Interviewer: The target is the bacterial transcription antitermination protein NusB: MRHQARSYALQALYQAELIQSKAMKHADRFFDQLDTSPEIKTFARELAAGTLQHRKHLDRYLRRNLEHWKLNRLSTTVRNILRLAAYELYHHPELSHSVVIDEAVELCKDFVDDTSHGLTNRVLQRVYDQITAERKTKALAKKVDDSKDENSKDEPDKTEPEPESKYKRKSSTKKV

The starting design is a 65-residue minibinder: MIKELYKLLKKAAKAKNEGDKEEFVKTYKEIIKLAKKAMKVEDKEYVLFILAYLPFIAETPYKKQ

A model of the two together, with the target as the first chain:
Amino acid sequence: MRHQARSYALQALYQAELIQSKAMKHADRFFDQLDTSPEIKTFARELAAGTLQHRKHLDRYLRRNLEHWKLNRLSTTVRNILRLAAYELYHHPELSHSVVIDEAVELCKDFVDDTSHGLTNRVLQRVYDQITAERKTKALAKKVDDSKDENSKDEPDKTEPEPESKYKRKSSTKKV
Amino acid sequence: MIKELYKLLKKAAKAKNEGDKEEFVKTYKEIIKLAKKAMKVEDKEYVLFILAYLPFIAETPYKKQ
Repeated sequence: MRHQARSYALQALYQAELIQSKAMKHADRFFDQLDTSPEIKTFARELAAGTLQHRKHLDRYLRRNLEHWKLNRLSTTVRNILRLAAYELYHHPELSHSVVIDEAVELCKDFVDDTSHGLTNRVLQRVYDQITAERKTKALAKKVDDSKDENSKDEPDKTEPEPESKYKRKSSTKKV
Repeated sequence: MIKELYKLLKKAAKAKNEGDKEEFVKTYKEIIKLAKKAMKVEDKEYVLFILAYLPFIAETPYKKQ
């Protein structure tokens, strides 16, 4: 089950926050020693590694969408539940966002308490909305750029075709 | 010793899930004793990484029976 993989990933993320040196290497070794199916290990490993690799970027989304809470004031478990789910929302858009958020709520119920799940649900819905809005804005900006290029004036004067100046395009979010 | 340490950690997690405070405390003491031995012969950073599972378990509430 995918929930068990998320539970293992959460555990590894917790451990990595406490013992940061070589955390990805240690987490990978930890997953190798689990007595569970290869499918669960593969998914857990991908979730933990991806979340750790993109931690800084994910934390920016989380901080922006917390209302009265500071990310560093949340318990370590809640903070890493949020990071894991934010990773899935951003890097696994093929997964249903309602499933990702429901699973994060279940992790809160499993490992924290009944009072954290409302915050978790609200924050992650806001993170998803932000990601969606940003992707829509980026898609519209690309349409405008493509439309601008197509609307370049046709010069009826036919100077020789010239190698045009190149424009540099920055694409992709790198960070985190 | 790493496999033995992980087995004890799973036992501690099971004690939490069953609401067994006595078993958790007993297992905690066994974990510390084995960890001290493991720190002498195993990769110290990895032993510490494995041990960081213990605060995760400790923070999980006991299940009420």

Where do they meet?

Designer: Mostly along the binder's third helix. Its F49 lies against target Q15, A16, I19, H26 and A27, and its F56 against target L10, Q11, Y14 and F111. Between them, binder A52 and Y53 both touch target Q15. All structures and outcomes here are computer predictions, not measurements of binding.

Interviewer: What do I2R in the first helix and A52E in the third do?

Designer: They are predicted to be very damaging. Binder I2 has no stable contact, but A52 sits against target Q15 and L18, where a larger, charged glutamate may not fit. The candidate has no reliable placement, so that is an inference.

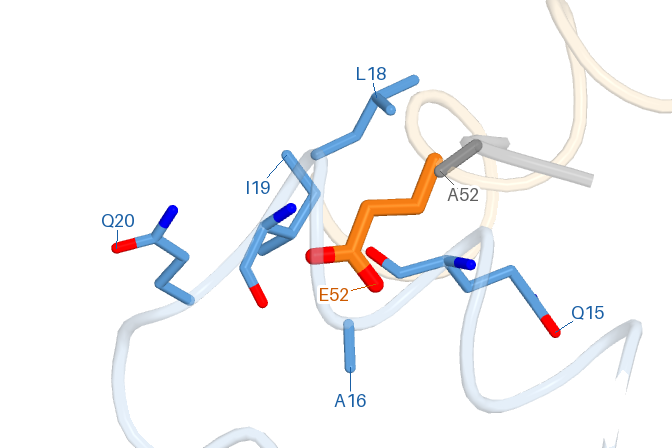
A52E near target Q15, L18 and I19, with the old side chain gray, the new one orange and target residues blue. In every panel, a dashed line is a polar contact in that particular model; the description keeps to bonds found in a majority of the models.

Interviewer: And I2T with Y46L, early in the third helix?

Designer: That pair is expected to hurt. Binder Y46 rests against target H26 and R29 and hydrogen-bonds to the backbone of F30. Leucine has no hydroxyl for that bond. The binder sits differently, with neither new residue in lasting contact.

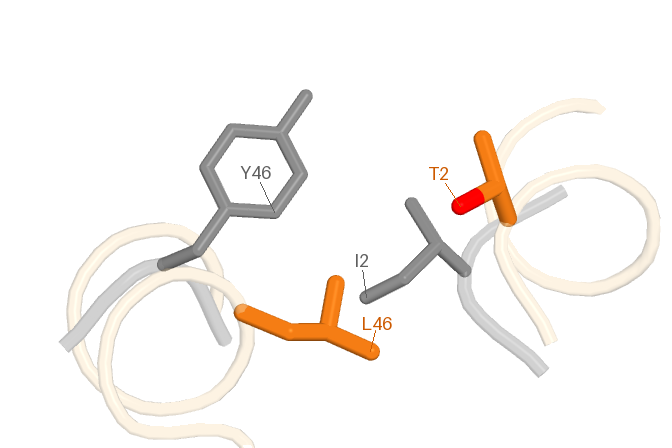
A close-up of binder edits Y46L and I2T.

Interviewer: What about E45L and F49Y, both in the third helix?

Designer: They are predicted to diminish binding sharply, leaving no trustworthy pose. Leucine cannot make the hydrogen bond from binder E45 to target S21, and tyrosine's hydroxyl may crowd the largely nonpolar pocket around binder F49. Either could be responsible.

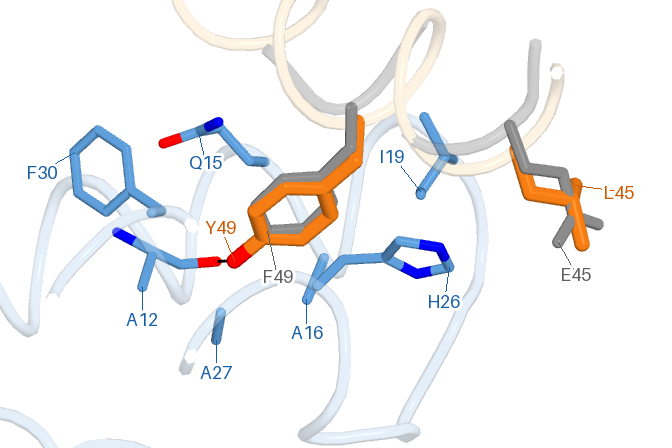
F49Y and E45L with target Q15, A16, I19, H26 and A27.

Interviewer: Suppose we combine D43L in a loop with I50M, Y53H and F56S in the third helix?

Designer: This candidate is expected to hurt badly, and its position is uncertain. Binder D43 and I50 only graze the target, while Y53 leans on target Q11 and Q15. Replacing the broad F56 ring with a small, polar serine is a plausible cause, though it is not isolated.

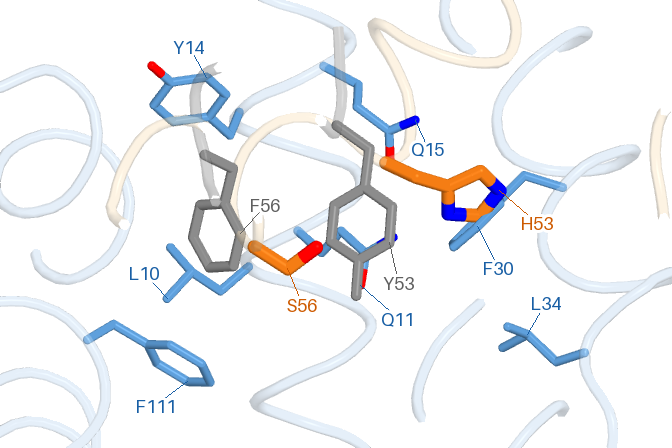
F56S and Y53H beside target L10, Q11, Y14, Q15 and F111.

Interviewer: How does Y46L fare alongside Y6F in the first helix?

Designer: The combination is predicted to be very damaging. Binder Y6 ordinarily touches target F30, but here the pose changes and neither edited position keeps a steady contact. Both Y46L candidates shift, suggesting that leucine holds this edge poorly. The starting design remains the running best.

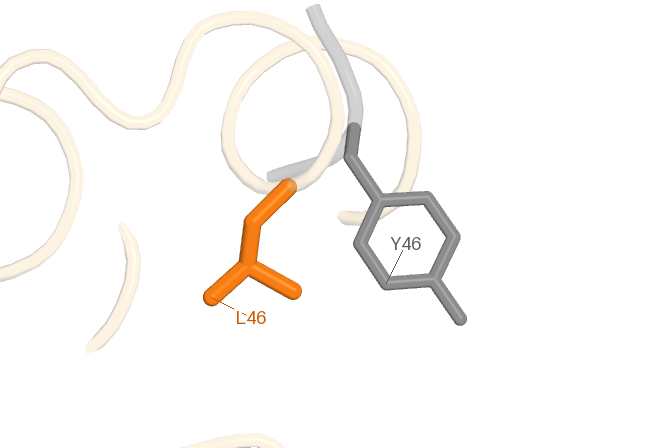
A close-up of binder edit Y46L.

Interviewer: What about Y46H with Y53L?

Designer: These are predicted to boost binding greatly, and the candidate becomes the running best. Binder H46 stays against target H26 and R29, exchanging the bond to F30's backbone for a hydrogen bond to H26. Binder L53 covers target Q11 and Q15 with less bulk than tyrosine.

Elsewhere, binder E45 gains a hydrogen bond to target H26 and binder F49 reaches target A23, though binder E59 loses its packing against target Y14. The smaller side chains may let the helix settle better, but neither edit can take sole credit.

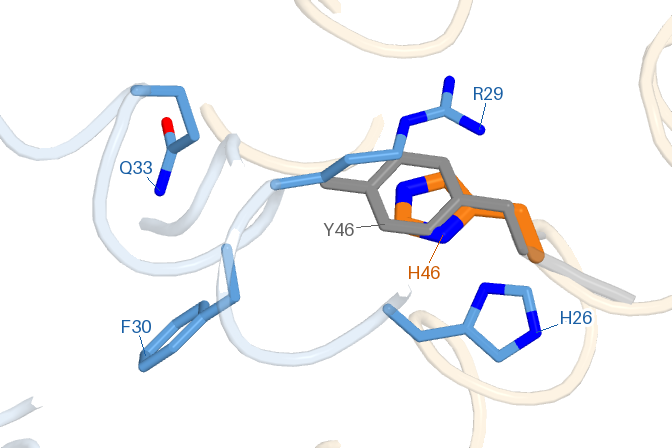
Y46H with target H26, R29, F30 and Q33.

Interviewer: From there, what do K10R, M39L, H46D and K64P do?

Designer: They are expected to help, and all four enter the running best. Binder D46 gives up histidine's packing but keeps a hydrogen bond to target H26, and its negative charge forms a salt bridge with target R29. In the first helix, binder K10 only brushes target D35, whereas R10 hydrogen-bonds to target Q33.

Binder Y6 also gains a hydrogen bond to target Q15, while binder E45 loses some packing and K63 loses a bond to the backbone of target K109. Positions 39, in the second helix, and 64, in the tail, make no stable contact before or after. The new polar pairings probably explain the gain.

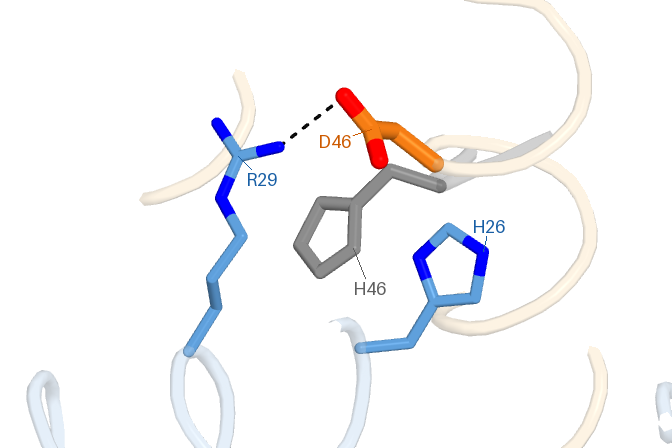
H46D beside target H26 and R29.

Interviewer: And R10L with F56L?

Designer: They are predicted to diminish binding. The binder's new L10 touches target L34 but cannot hydrogen-bond to Q33. Binder L56 reaches target T77 but lets go of target L10. Binder E45 and D46 also lose their bonds to target H26, so the effect seems to spread along the helix.

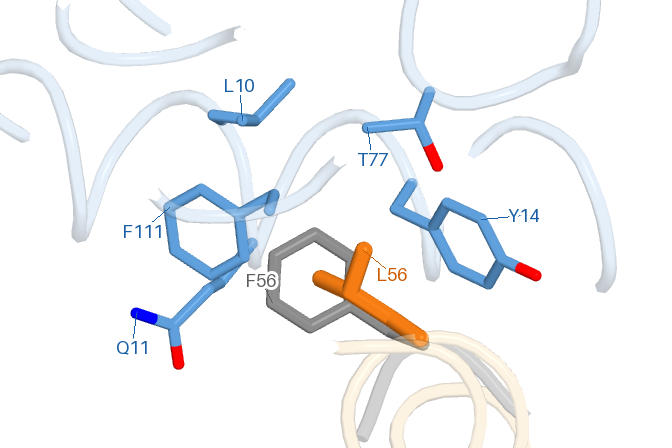
F56L among target L10, Q11, Y14, T77 and F111.

Interviewer: What happens with L48M and F56W in the third helix?

Designer: They are expected to hurt severely. Binder M48 touches target I19 as leucine does, and W56 keeps phenylalanine's partners while adding target T77. However, binder E45 loses both hydrogen bonds and T60 leaves target F111. The larger ring may gain local contact at the expense of overall fit.

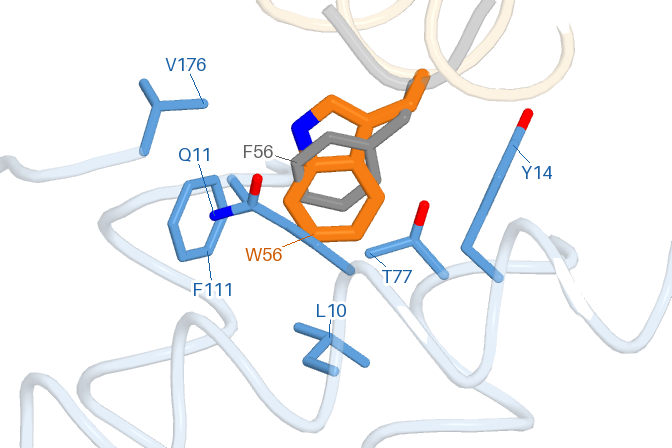
F56W with target L10, Q11, Y14, T77 and F111.

Interviewer: Consider Y6L, E45L and F49H, plus P61F in the tail.

Designer: That set is predicted to be highly damaging, with no dependable pose. The leucines cannot reproduce the hydrogen bonds from binder Y6 to target Q15 or from binder E45 to target S21 and H26. Histidine makes position 49 more polar, and the proline resting on target V112 is gone. Their shares cannot be separated.

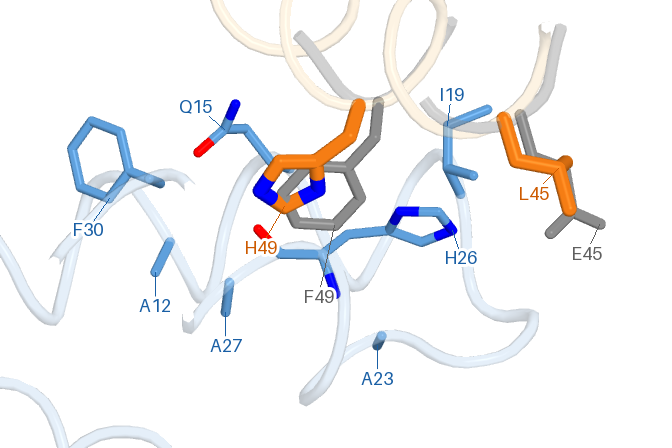
F49H and E45L near target Q15, I19, A23, H26 and A27.

Interviewer: How about R10M, A52G, L53F and F56L?

Designer: They are predicted to diminish binding greatly, and the binder cannot be placed reliably. Methionine lacks arginine's means of bonding to target Q33. Glycine removes the methyl against target Q15 and L18 and may loosen the helix, while the other two edits reshape the surface facing target Q11.

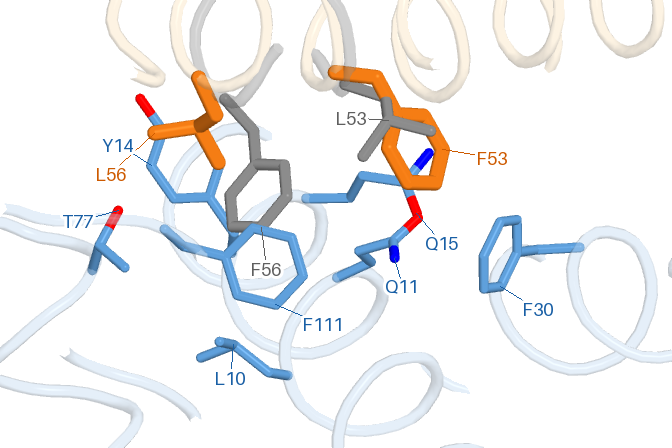
F56L and L53F with target L10, Q11, Y14, Q15 and F111.

Interviewer: And E45S, D46L, F49S and P61W?

Designer: These are expected to hurt a great deal. No convincing pose emerges, so the reasoning is chemical. Serine cannot fill the space of binder F49, and leucine cannot form a salt bridge with target R29. The other edits may disturb contacts with target S21, H26 and V112.

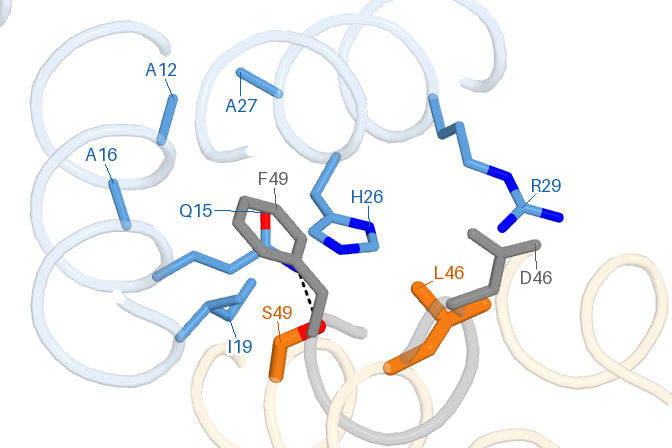
F49S and D46L near target Q15, I19, H26 and R29.

Interviewer: What do L53T and E59Y, both in the third helix, do?

Designer: They are predicted to be very damaging. Binder T53 gains a hydrogen bond to target Q15 but loses target Q11. Binder Y59 merely skims target Y14 and F111, where glutamate hydrogen-bonds to Y14. Binder Y6, D46 and L48 each lose a contact too, which a new salt bridge from E45 to target K22 apparently cannot offset.

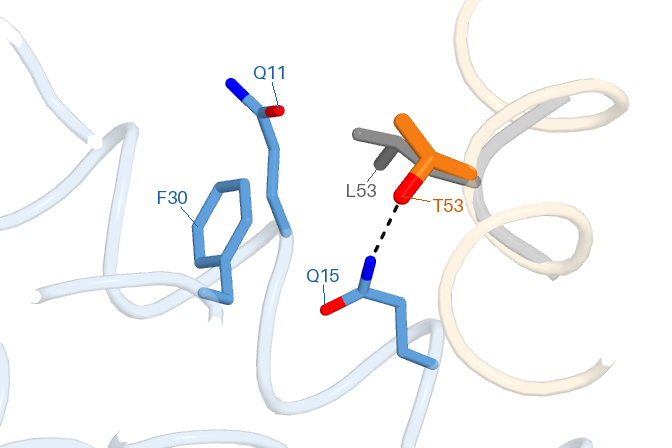
L53T beside target Q11, Q15 and F30.

Interviewer: Take D20N in a loop, with D46Y, L53Q and P55G.

Designer: This candidate is expected to hurt. Binder Y46 lies against target H26 and R29 without aspartate's hydrogen bond or salt bridge. Binder Q53 keeps target Q15 but not Q11, and binder G55 hardly reaches target Y14, which proline rests against. Position 20 has no stable contact either way, so the third-helix edits are likelier causes.

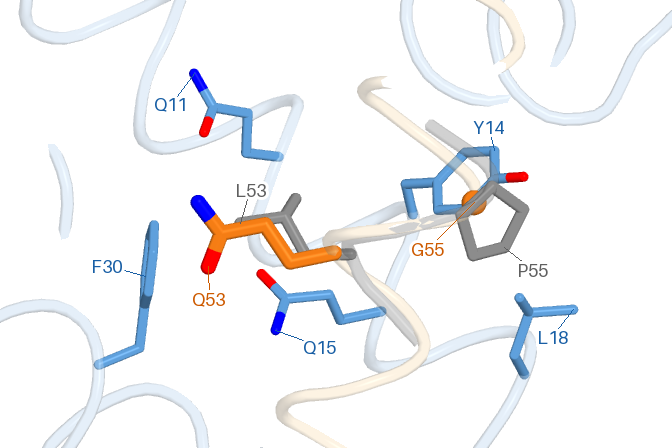
L53Q and P55G with target Q11, Y14, Q15 and L18.

Interviewer: What about D46R with F49L?

Designer: The pair is predicted to diminish binding steeply, leaving the pose unresolved. Arginine puts a positive charge where aspartate pairs with target R29, inviting repulsion. Leucine is hydrophobic but may fill the pocket between target I19 and H26 less well than a flat ring.

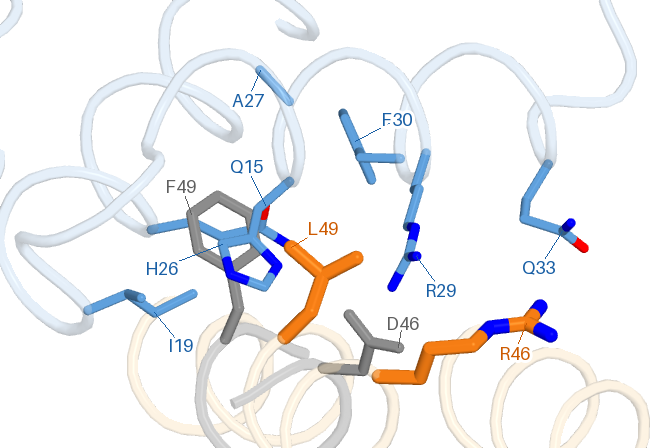
F49L and D46R near target Q15, I19, H26 and R29.

Interviewer: And D46Y with T27V, Y28H and L39K in the second helix?

Designer: They are predicted to be severely damaging, with no reliable placement. Tyrosine removes the charge facing target R29. The other three positions have no steady target contact in the running best, so contacts cannot explain any part they play. They might disturb the binder's own fold.

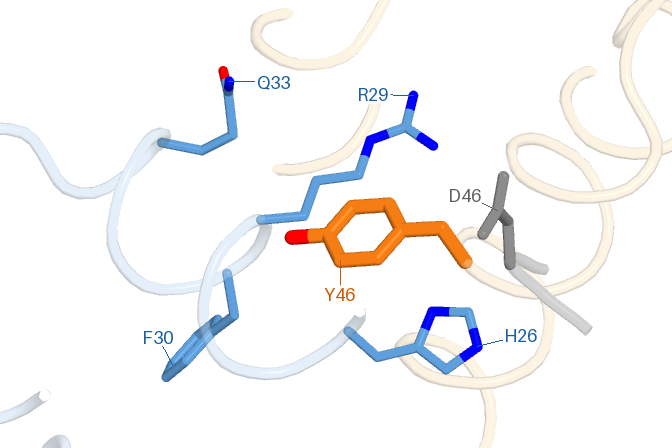
D46Y with target H26, R29, F30 and Q33.

Interviewer: How do L53Y and P55T fare?

Designer: They are expected to hurt badly. Binder Y53 keeps target Q15 but trades Q11 for F30, and binder T55 keeps target Y14 while adding L18. Despite some further gains, the binder loses Y6's bond to target Q15, E45's bond to target S21 and L48's contact with target I19. The bulkier tyrosine or the loss of proline may reseat the helix.

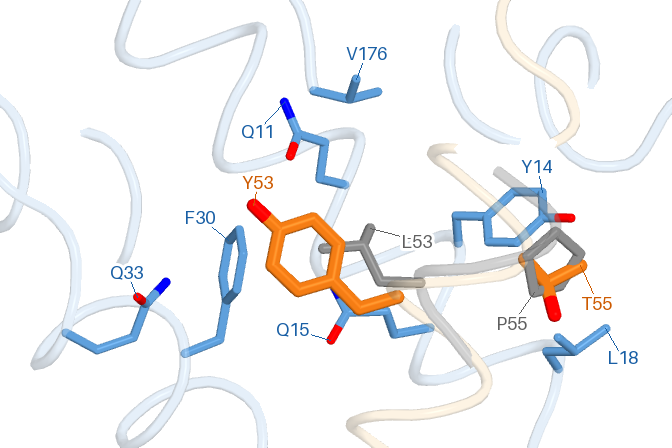
L53Y and P55T among target Q11, Y14, Q15, L18 and F30.

Interviewer: What about F56M with P61Y?

Designer: They are predicted to diminish binding. Binder M56 retains phenylalanine's partners, while Y61 touches target D113 in place of V112. Binder D46 gains packing against target R29, and binder E45 loses its bond to target S21. These modest changes do not clearly explain the result.

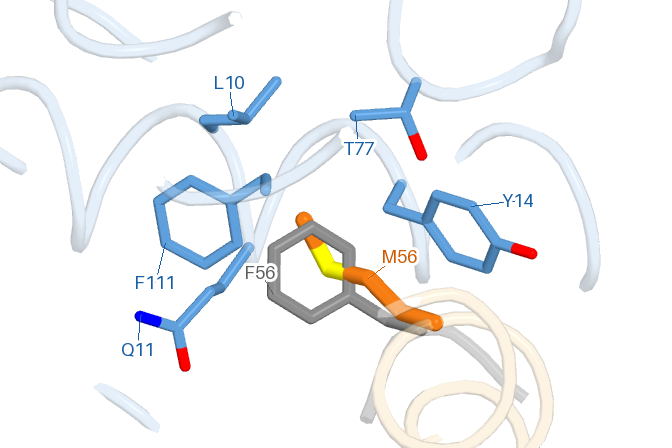
F56M beside target L10, Q11, Y14, T77 and F111.

Interviewer: Which design comes out best overall?

Designer: The one carrying K10R, M39L, Y46D, Y53L and K64P relative to the start. Together they are predicted to boost binding greatly, with a confidently modelled interface. Its sequence is: MIKELYKLLRKAAKAKNEGDKEEFVKTYKEIIKLAKKALKVEDKEDVLFILALLPFIAETPYKPQ

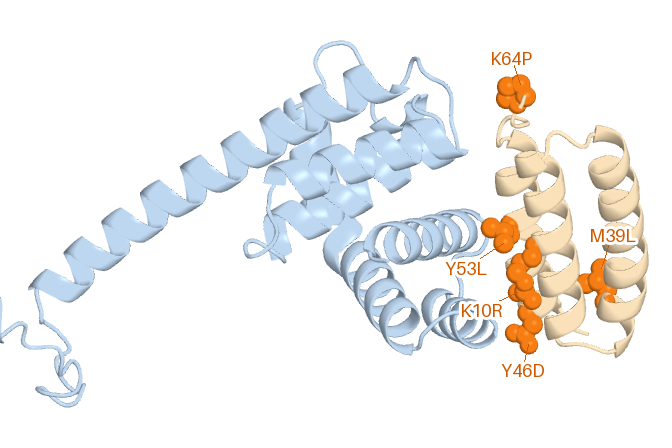
The whole final complex, with the target pale blue, the binder pale orange and side chains that differ from the start as orange spheres.

Interviewer: So what does NusB want from a binder?

Designer: Since the edits come in groups, the preferences are inferred. The predictions favor a third helix anchored by phenylalanines at 49 and 56, with small alanine at 52, leucines at 48 and 53, and proline at 55.

Around that core they favor polar partners: binder E45 for target S21 and H26, binder D46 for target H26 and R29, and binder E59 for target Y14. From the first helix, Y6 and R10 bond to target Q15 and Q33, while the tail's T60 and P61 cover target F111 and V112.

They argue against resizing either phenylalanine or making it polar, placing a large charged residue at 52, using aromatic or polar residues at 53, and putting leucine, tyrosine or a positive charge at 46. An extra local contact is not expected to help when it costs the surrounding hydrogen bonds.